Fitting a minibinder to putative phosphoserine phosphatase 2

A protein surface that mixes aromatic rings with charged groups poses an awkward chemical problem. A partner gains by shielding the rings from water, but pays for any polar group it buries without a hydrogen bond. Putative phosphoserine phosphatase 2 from Hydrogenobacter thermophilus presents such a surface, here to a minibinder of 63 residues.

The target sequence: MKRLYLVRHAQSEYNEKGIFQGRLDSDLTPLGFVQARLLAREFLKKKVDIIYSSPQRRAYKTALTISDMLGTQLVVDERLREMSFGEYEGKHFWSMLEAHKDVFLNWLSNPVKHPLPTQESMEEFEKRVRSFLEDVKSSHYQNMLIVAHGGTLHAIVCLLTGIGLENLWNIHMDNAGITEIHMEGEKSTLVYLNKLCHTRQLT

The starting binder: MKELRSEDYKDYRIRIFDYDDKEYKVSLSDKETDEIVLSLPISKDISIDKIFSKVKTLISNFI

Co-folded model of the target and the binder:
Amino acid sequence: MKRLYLVRHAQSEYNEKGIFQGRLDSDLTPLGFVQARLLAREFLKKKVDIIYSSPQRRAYKTALTISDMLGTQLVVDERLREMSFGEYEGKHFWSMLEAHKDVFLNWLSNPVKHPLPTQESMEEFEKRVRSFLEDVKSSHYQNMLIVAHGGTLHAIVCLLTGIGLENLWNIHMDNAGITEIHMEGEKSTLVYLNKLCHTRQLT
Amino acid sequence: MKELRSEDYKDYRIRIFDYDDKEYKVSLSDKETDEIVLSLPISKDISIDKIFSKVKTLISNFI
């Protein structure tokens, strides 16, 4: 049986500013660094054989904080990057929603049927996520931690549980939220989604 | 406009107004400053509960 821990990166500067990120790069906030340290303390209690990270700074710095505390190997994988949102990246999210209401509401309801103009195609996005998951399935590692982004991690859940990418935005993960999936043969079980108890100290 | 429902979520206050016979007006403001960051009409074909769910999803996933 394989254990897959999915972690959405800690709070970034663009999360705090309400900026639509995608492939744009921003650093962790001071709160984000605290979240990353609390994540690392939580994973001291778990068996983690390897850490995979998106190359984007917000995910990499979250993963590095965990890797440093655990002493666990960290591998950067380009397939874990966030979905590209094309020309919408860098814009203030609420202003963009107000200006393009129907486009975004349709996208939120079914991003397969209603992709954003200029985004990374759903076919290309699915292909790279599935490619990563095939390597996870064939890996000799049993307990793997994946640090990435909302879109990419939601896709992992959708593909492993079989609910399909039309449900990409019907899943919720907070910054530093932990999701656990167990993989056994062709069966995947979502054990918990968006666990936050490790961050309660911040309130 | 008549306010039908209000709920605070994270750093935001979500309010729904009865705008006309076909639409609600949805307002989102910063909880501390009262600055309105979103104001848009939404069809009454979408229930108030579903509107709150959609706005909360946007806040949690993209902010």
């Amino acid at each position: 049986m394989k254990r897959l821990y999915l972690v959405r990166h800690a709070q970034s500067e663009y999360n705090e500013k309400g900026i639509f990120q995608g492939r744009l790069d921003s650093d962790l906030t001071p709160l984000g660094f605290v979240q990353a340290r609390l994540l690392a303390r939580e994973f001291l209690k778990k068996k983690v054989d390897i850490i995979y990270s998106s190359p984007q700074r917000r995910a990499y710095k979250t993963a590095l904080t965990i890797s440093d505390m655990l002493g666990t190997q960290l591998v950067v994988d380009e397939r874990l990057r966030e979905m590209s949102f094309g020309e919408y990246e860098g814009k203030h999210f609420w202003s963009m929603l107000e200006a393009h209401k129907d486009v975004f509401l349709n996208w939120l309801s079914n991003p397969v049927k209603h992709p954003l103009p200029t985004q990374e195609s759903m076919e290309e996005f699915e292909k790279r996520v599935r490619s990563f998951l095939e390597d996870v399935k064939s890996s000799h590692y049993q307990n793997m931690l994946i640090v990435a982004h909302g879109g990419t991690l939601h896709a992992i859940v959708c593909l492993l549980t079989g609910i399909g990418l039309e449900n990409l935005w019907n899943i919720h993960m907070d910054n530093a939220g932990i999701t656990e999936i167990h993989m056994e043969g062709e069966k995947s079980t979502l054990v918990y989604l968006n666990k936050l108890c490790h961050t309660r100290q911040l309130t | 406009m008549k306010e039908l429902r209000s709920e605070d979520y994270k750093d935001y206050r979500i309010r729904i107004f009865d705008y006309d016979d076909k639409e609600y007006k949805v307002s989102l403001s910063d909880k501390e400053t009262d600055e309105i960051v979103l104001s848009l009409p939404i069809s009454k074909d979408i229930s108030i509960d579903k509107i709150f769910s959609k706005v909360k999803t946007l806040i949690s996933n993209f902010i």

Each trial edits the best design so far, called the parent, and is compared with it. All structures and outcomes come from computation, not experiment.

In the starting binder's helix, Ser60 hydrogen bonds to the target's Arg8 and His172, while Phe62 nestles among the target's Phe20, Phe93, Trp107 and Trp169. Is tyrosine in place of Ser60, with lysine in place of Phe62, a gain, a loss or neutral for binding? A predicted loss, so the parent stays. No reliable bound structure emerges. A charge probably suits the aromatic cluster poorly, though the bulky tyrosine could also be responsible.

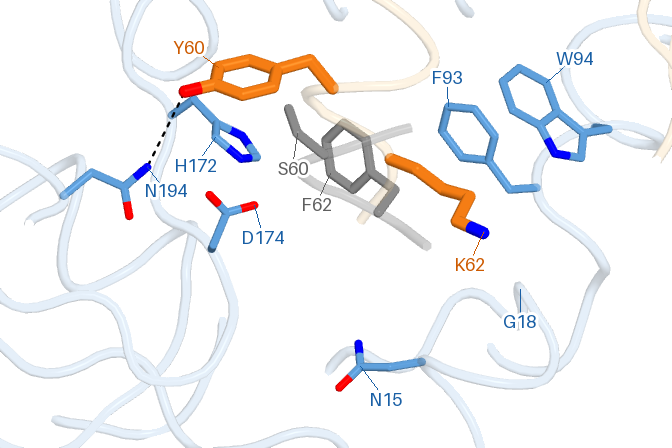
Lysine in place of Phe62 and tyrosine in place of Ser60, with old side chains gray, new ones orange, and target residues including Phe93, Trp94 and His172 blue. Only one of the repeated predictions is pictured each time, with dashes for its possible hydrogen bonds; the text goes by what most predictions agree on, which may be fewer bonds.

The binder's Leu40, on a strand, rests against target Lys101, and its Asn61 hydrogen bonds to the target's Arg8, Ile171 and His172. Would it bind better or worse with glutamate in place of Leu40 and serine in place of Asn61? Far worse, by prediction, and both are dropped. The binder cannot be placed with confidence, so lost nonpolar contact and serine's shorter reach are only possible explanations.

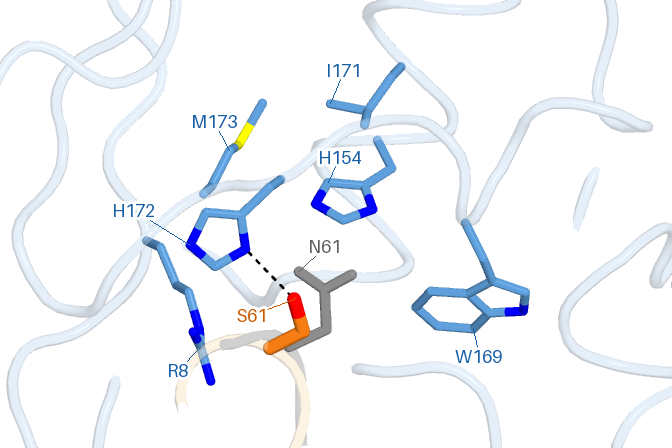
Serine in place of Asn61, with target Arg8, Trp169, Ile171 and His172.

The binder's Leu58 and Ile63 both touch target Phe93 and Trp94, and Leu58 also reaches target Leu108. Is it true that alanine in place of Leu58 and glutamine in place of Ile63 would impair recognition? Not true: predicted recognition improves slightly, and this becomes the parent. Ala58 keeps both rings and Gln63 keeps Trp94, while binder Asn61 trades its bonds to Arg8 and Ile171 for contact with target Trp169. Perhaps the helix settles differently with less bulk and a more polar tip.

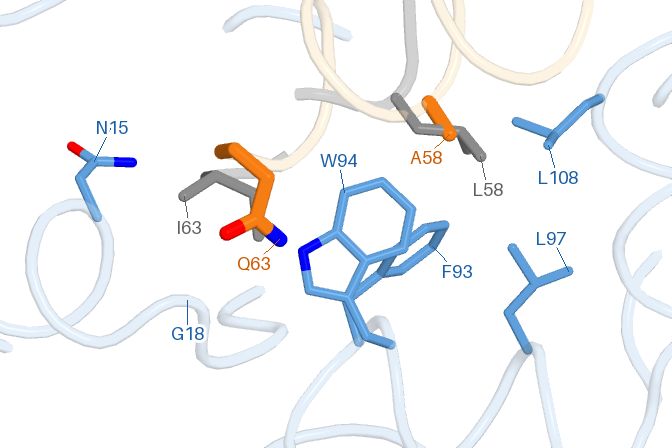
Alanine in place of Leu58 and glutamine in place of Ile63, with target Phe93, Trp94 and Leu108.

Binder Phe62 now contacts target Leu108 as well as the aromatic cluster. Does alanine in place of Phe62 disrupt association? Yes, modelled association is weaker, and the edit is discarded. There is no trustworthy structure to inspect, but a methyl group presumably cannot fill the space the ring occupies in this parent.

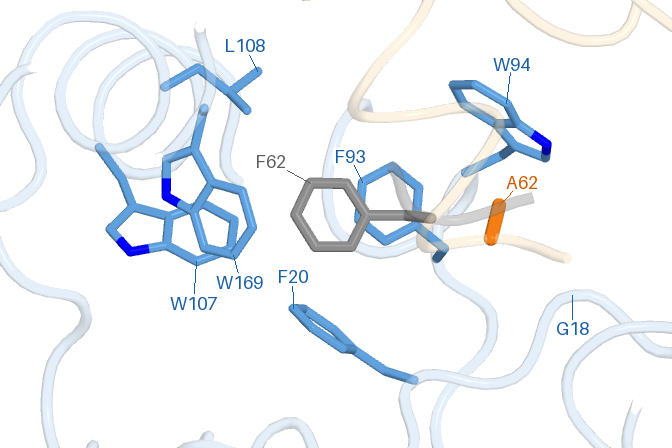
Alanine in place of Phe62, with target Phe20, Phe93, Trp107 and Trp169.

Along the binder's helix, Lys54 touches target Leu105 and hydrogen bonds to target Ser109, Thr57 meets target Trp169, and Ser60 engages target His172. True or false: leucine in place of Lys54, with glycine in place of both Thr57 and Ser60, strengthens binding? True, predicted binding improves, and all three carry forward. Leu54 lies against target Leu108 and Ser109, Gly57 makes no lasting contact, and Gly60's backbone bonds to target Arg8. Binder Asn61 regains its bond to the backbone of target Ile171. Leucine plausibly suits its nonpolar neighbor and the glycines may ease the helix's approach, but their effects cannot be separated.

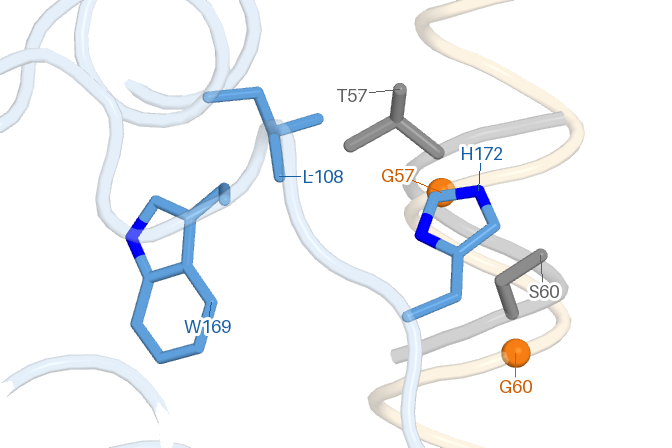
Glycine in place of Ser60 and Thr57, with target Leu108, Trp169 and His172.

In this new parent, Phe62 still sits against the target's aromatic cluster and Leu108. Is alanine in place of Phe62 a gain, a loss or neutral here? Neutral, in the prediction, so the parent is retained. Ala62 touches target Phe93 and Trp94. The binder loses hydrogen bonds from Gly60 and Asn61, but its Lys50 bonds to target Ser109 and its Leu54 reaches target Leu105. The remodelled helix seems less dependent on the ring.

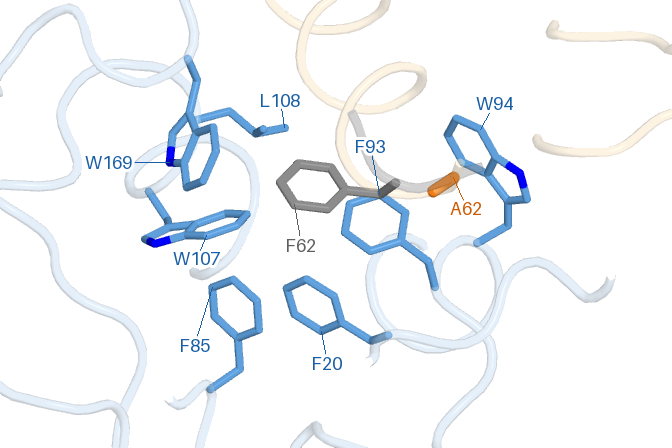
Alanine in place of Phe62, with target Phe20, Phe93, Trp94 and Trp107.

Binder Tyr9 grazes target His172, and binder Leu40 lies against target Glu98 and Lys101. Would binding be better or worse with phenylalanine in place of Tyr9 and isoleucine in place of Leu40? Neither: it is expected to be similar, and the parent stays. Phe9 has no stable contact, Ile40 keeps leucine's partners, and hydrogen bonds come and go elsewhere. These conservative edits probably preserve the chemistry that matters.

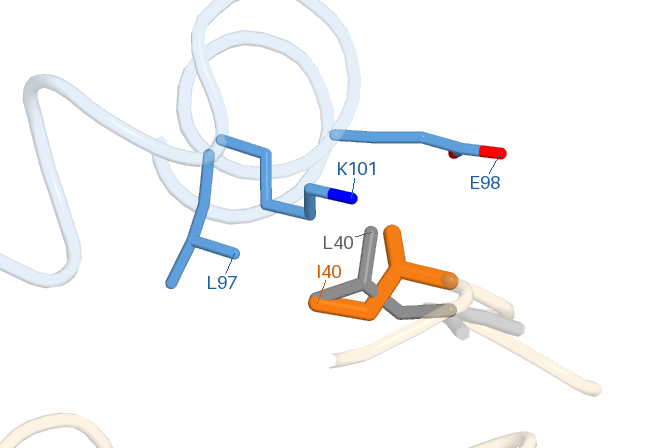
Isoleucine in place of Leu40, with target Leu97, Glu98 and Lys101.

Is it true that arginine in place of Leu40, the binder residue resting on target Glu98 and Lys101, would impair recognition? True, predicted recognition is badly impaired, and leucine stays. No dependable pose is found. Although those target residues have charged tips, position 40 likely sits against their hydrocarbon stems, and arginine could also be repelled by Lys101.

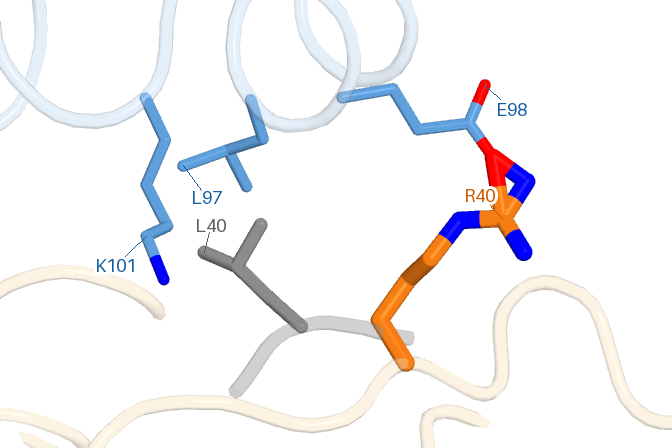
Arginine in place of Leu40, with target Leu97, Glu98 and Lys101.

Lys56, on the binder's helix, has no consistent contact with the target. Does tryptophan in place of Lys56 disrupt association? No, computed association is about the same, and the edit is not kept. Despite small shifts elsewhere, Trp56 finds no steady partner either, suggesting that this position lies outside the interface.

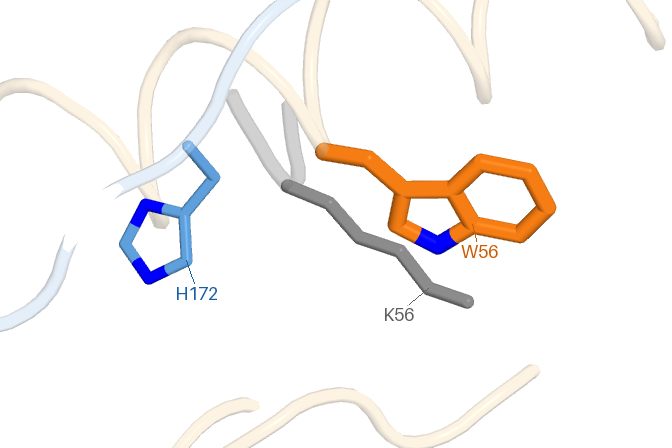
Tryptophan in place of Lys56, with target His172.

The binder's Tyr12 only brushes target Trp94, while its Phe62 occupies the aromatic cluster. True or false: tryptophan in place of Tyr12 and leucine in place of Phe62 strengthen binding? False; predicted binding gets far weaker, with no credible bound structure, and the parent stands. Since this parent tolerates alanine at 62, losing the ring is an incomplete explanation. Leucine's branched shape or crowding by Trp12 may be at fault.

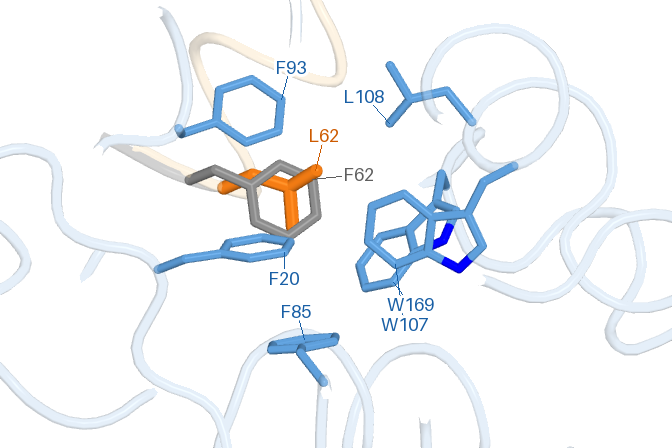
Leucine in place of Phe62, with target Phe20, Phe93, Trp107 and Trp169.

On one binder strand, Val37 touches target Trp94 and Leu40 touches target Glu98 and Lys101. Is tyrosine in place of Val37, with isoleucine in place of Leu40, a gain, a loss or neutral? Neutral for modelled binding, so neither is adopted. Both positions keep their partners, while binder Gln63 loses a hydrogen bond to Trp94. The larger side chain at 37 apparently finds little more to grip.

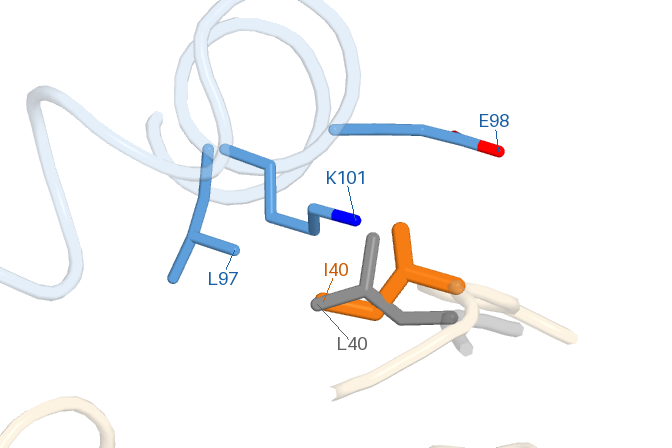
Isoleucine in place of Leu40, shown with target Leu97, Glu98 and Lys101.

Binder Leu28, on a strand, contacts target Trp94, and binder Asn61 touches target Trp169 and bonds to the backbone of target Ile171. Would binding be better or worse with valine in place of Leu28 and isoleucine in place of Asn61? Better, the prediction says, and both enter the parent. Val28 still meets Trp94. Ile61 now sits among target Phe20, Phe93, Trp107 and Trp169, while binder Phe62 gives up Phe20 and Trp107. Nonpolar burial at 61 may outweigh the lost hydrogen bond, though valine could contribute too.

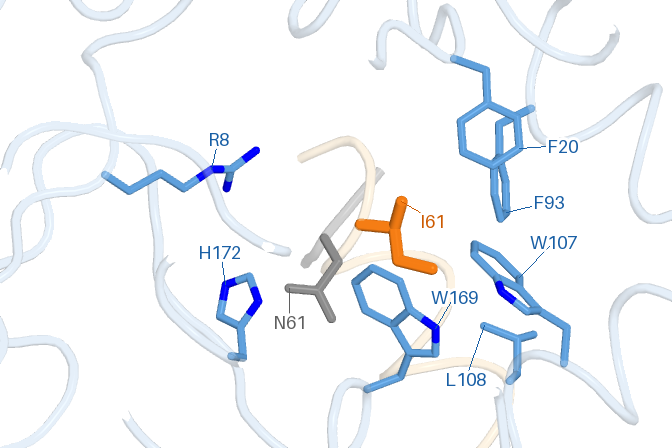
Isoleucine in place of Asn61, with target Phe20, Phe93, Trp107 and Trp169.

Binder Phe62 now lies against target Gly18, Phe93 and Trp94, its backbone bonded to target Asn15, while binder Ile42 touches target Leu105. Is it true that valine in place of Ile42 and alanine in place of Phe62 would impair recognition? Not true; predicted recognition improves, and both are kept. Val42 retains Leu105, Ala62 retains Phe93 and Trp94, and binder Gln63 takes over the backbone bond to Asn15. With Ile61 filling the cluster, the ring may have become surplus bulk, although the gain belongs to the pair of edits.

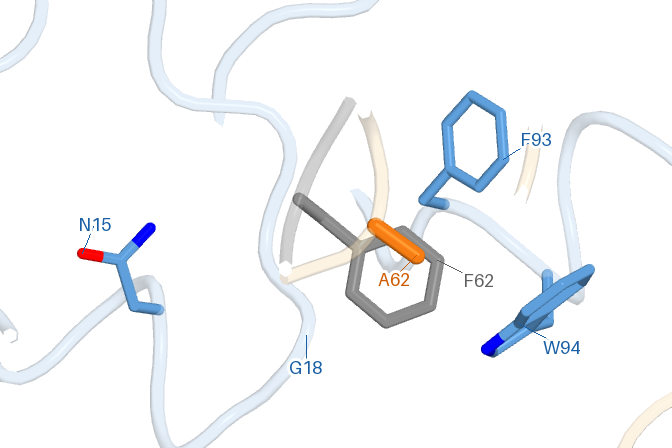
Alanine in place of Phe62, with target Asn15, Gly18, Phe93 and Trp94.

Binder Leu40 still rests on target Glu98 and Lys101. Does isoleucine in place of Leu40, by itself, disrupt association? No, predicted association is slightly promoted, and the edit is kept. Ile40 has the same partners, so the contacts do not explain this small gain, which was absent when the edit came paired in an earlier parent.

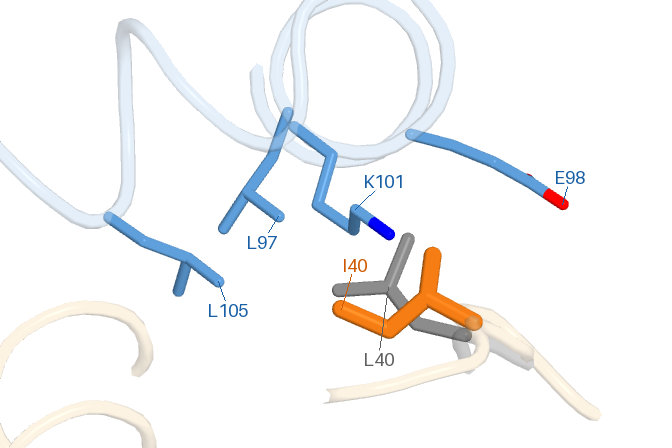
Isoleucine in place of Leu40, alongside target Leu97, Glu98 and Lys101.

That design is the best overall, with a confidently modelled interface and far better predicted binding than the start.

Its sequence: MKELRSEDYKDYRIRIFDYDDKEYKVSVSDKETDEIVLSIPVSKDISIDKIFSLVKGAIGIAQ

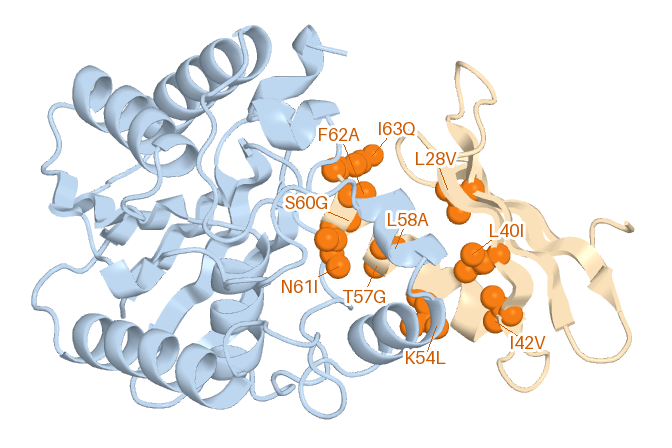
The whole final complex, with the target pale blue, the binder pale orange and side chains that differ from the start as orange spheres.

The predictions favor a binder that covers this target's rings with compact nonpolar side chains. On the binder's helix, that means isoleucine at 61 in the cluster of target Phe20, Phe93, Trp107 and Trp169, alanines at 58 and 62 against target Phe93 and Trp94, and leucine at 54 beside target Leu105 and Leu108, with glycines accepted at 57 and 60. These arrived in combinations, so their individual worth is uncertain. The binder's Tyr12, Val28, Val37, Leu38 and Ile59 surround target Trp94, and position 40 does best with a branched nonpolar residue. Polar links complete the interface: binder Lys10 forms a salt bridge with target Asp174, binder Lys50 bonds to target Ser109, and the binder's backbone bonds to target Lys101 from Pro41 and to target Arg8 and Asn15 from Gln63.

The predictions argue against charge at binder position 40, most directly arginine, and show no benefit from larger rings at 37 or 56. Lysine and leucine at 62 appear only in losing pairs, and the safety of alanine there depends on the rest of the helix, faring best when a neighbor already fills the aromatic cluster.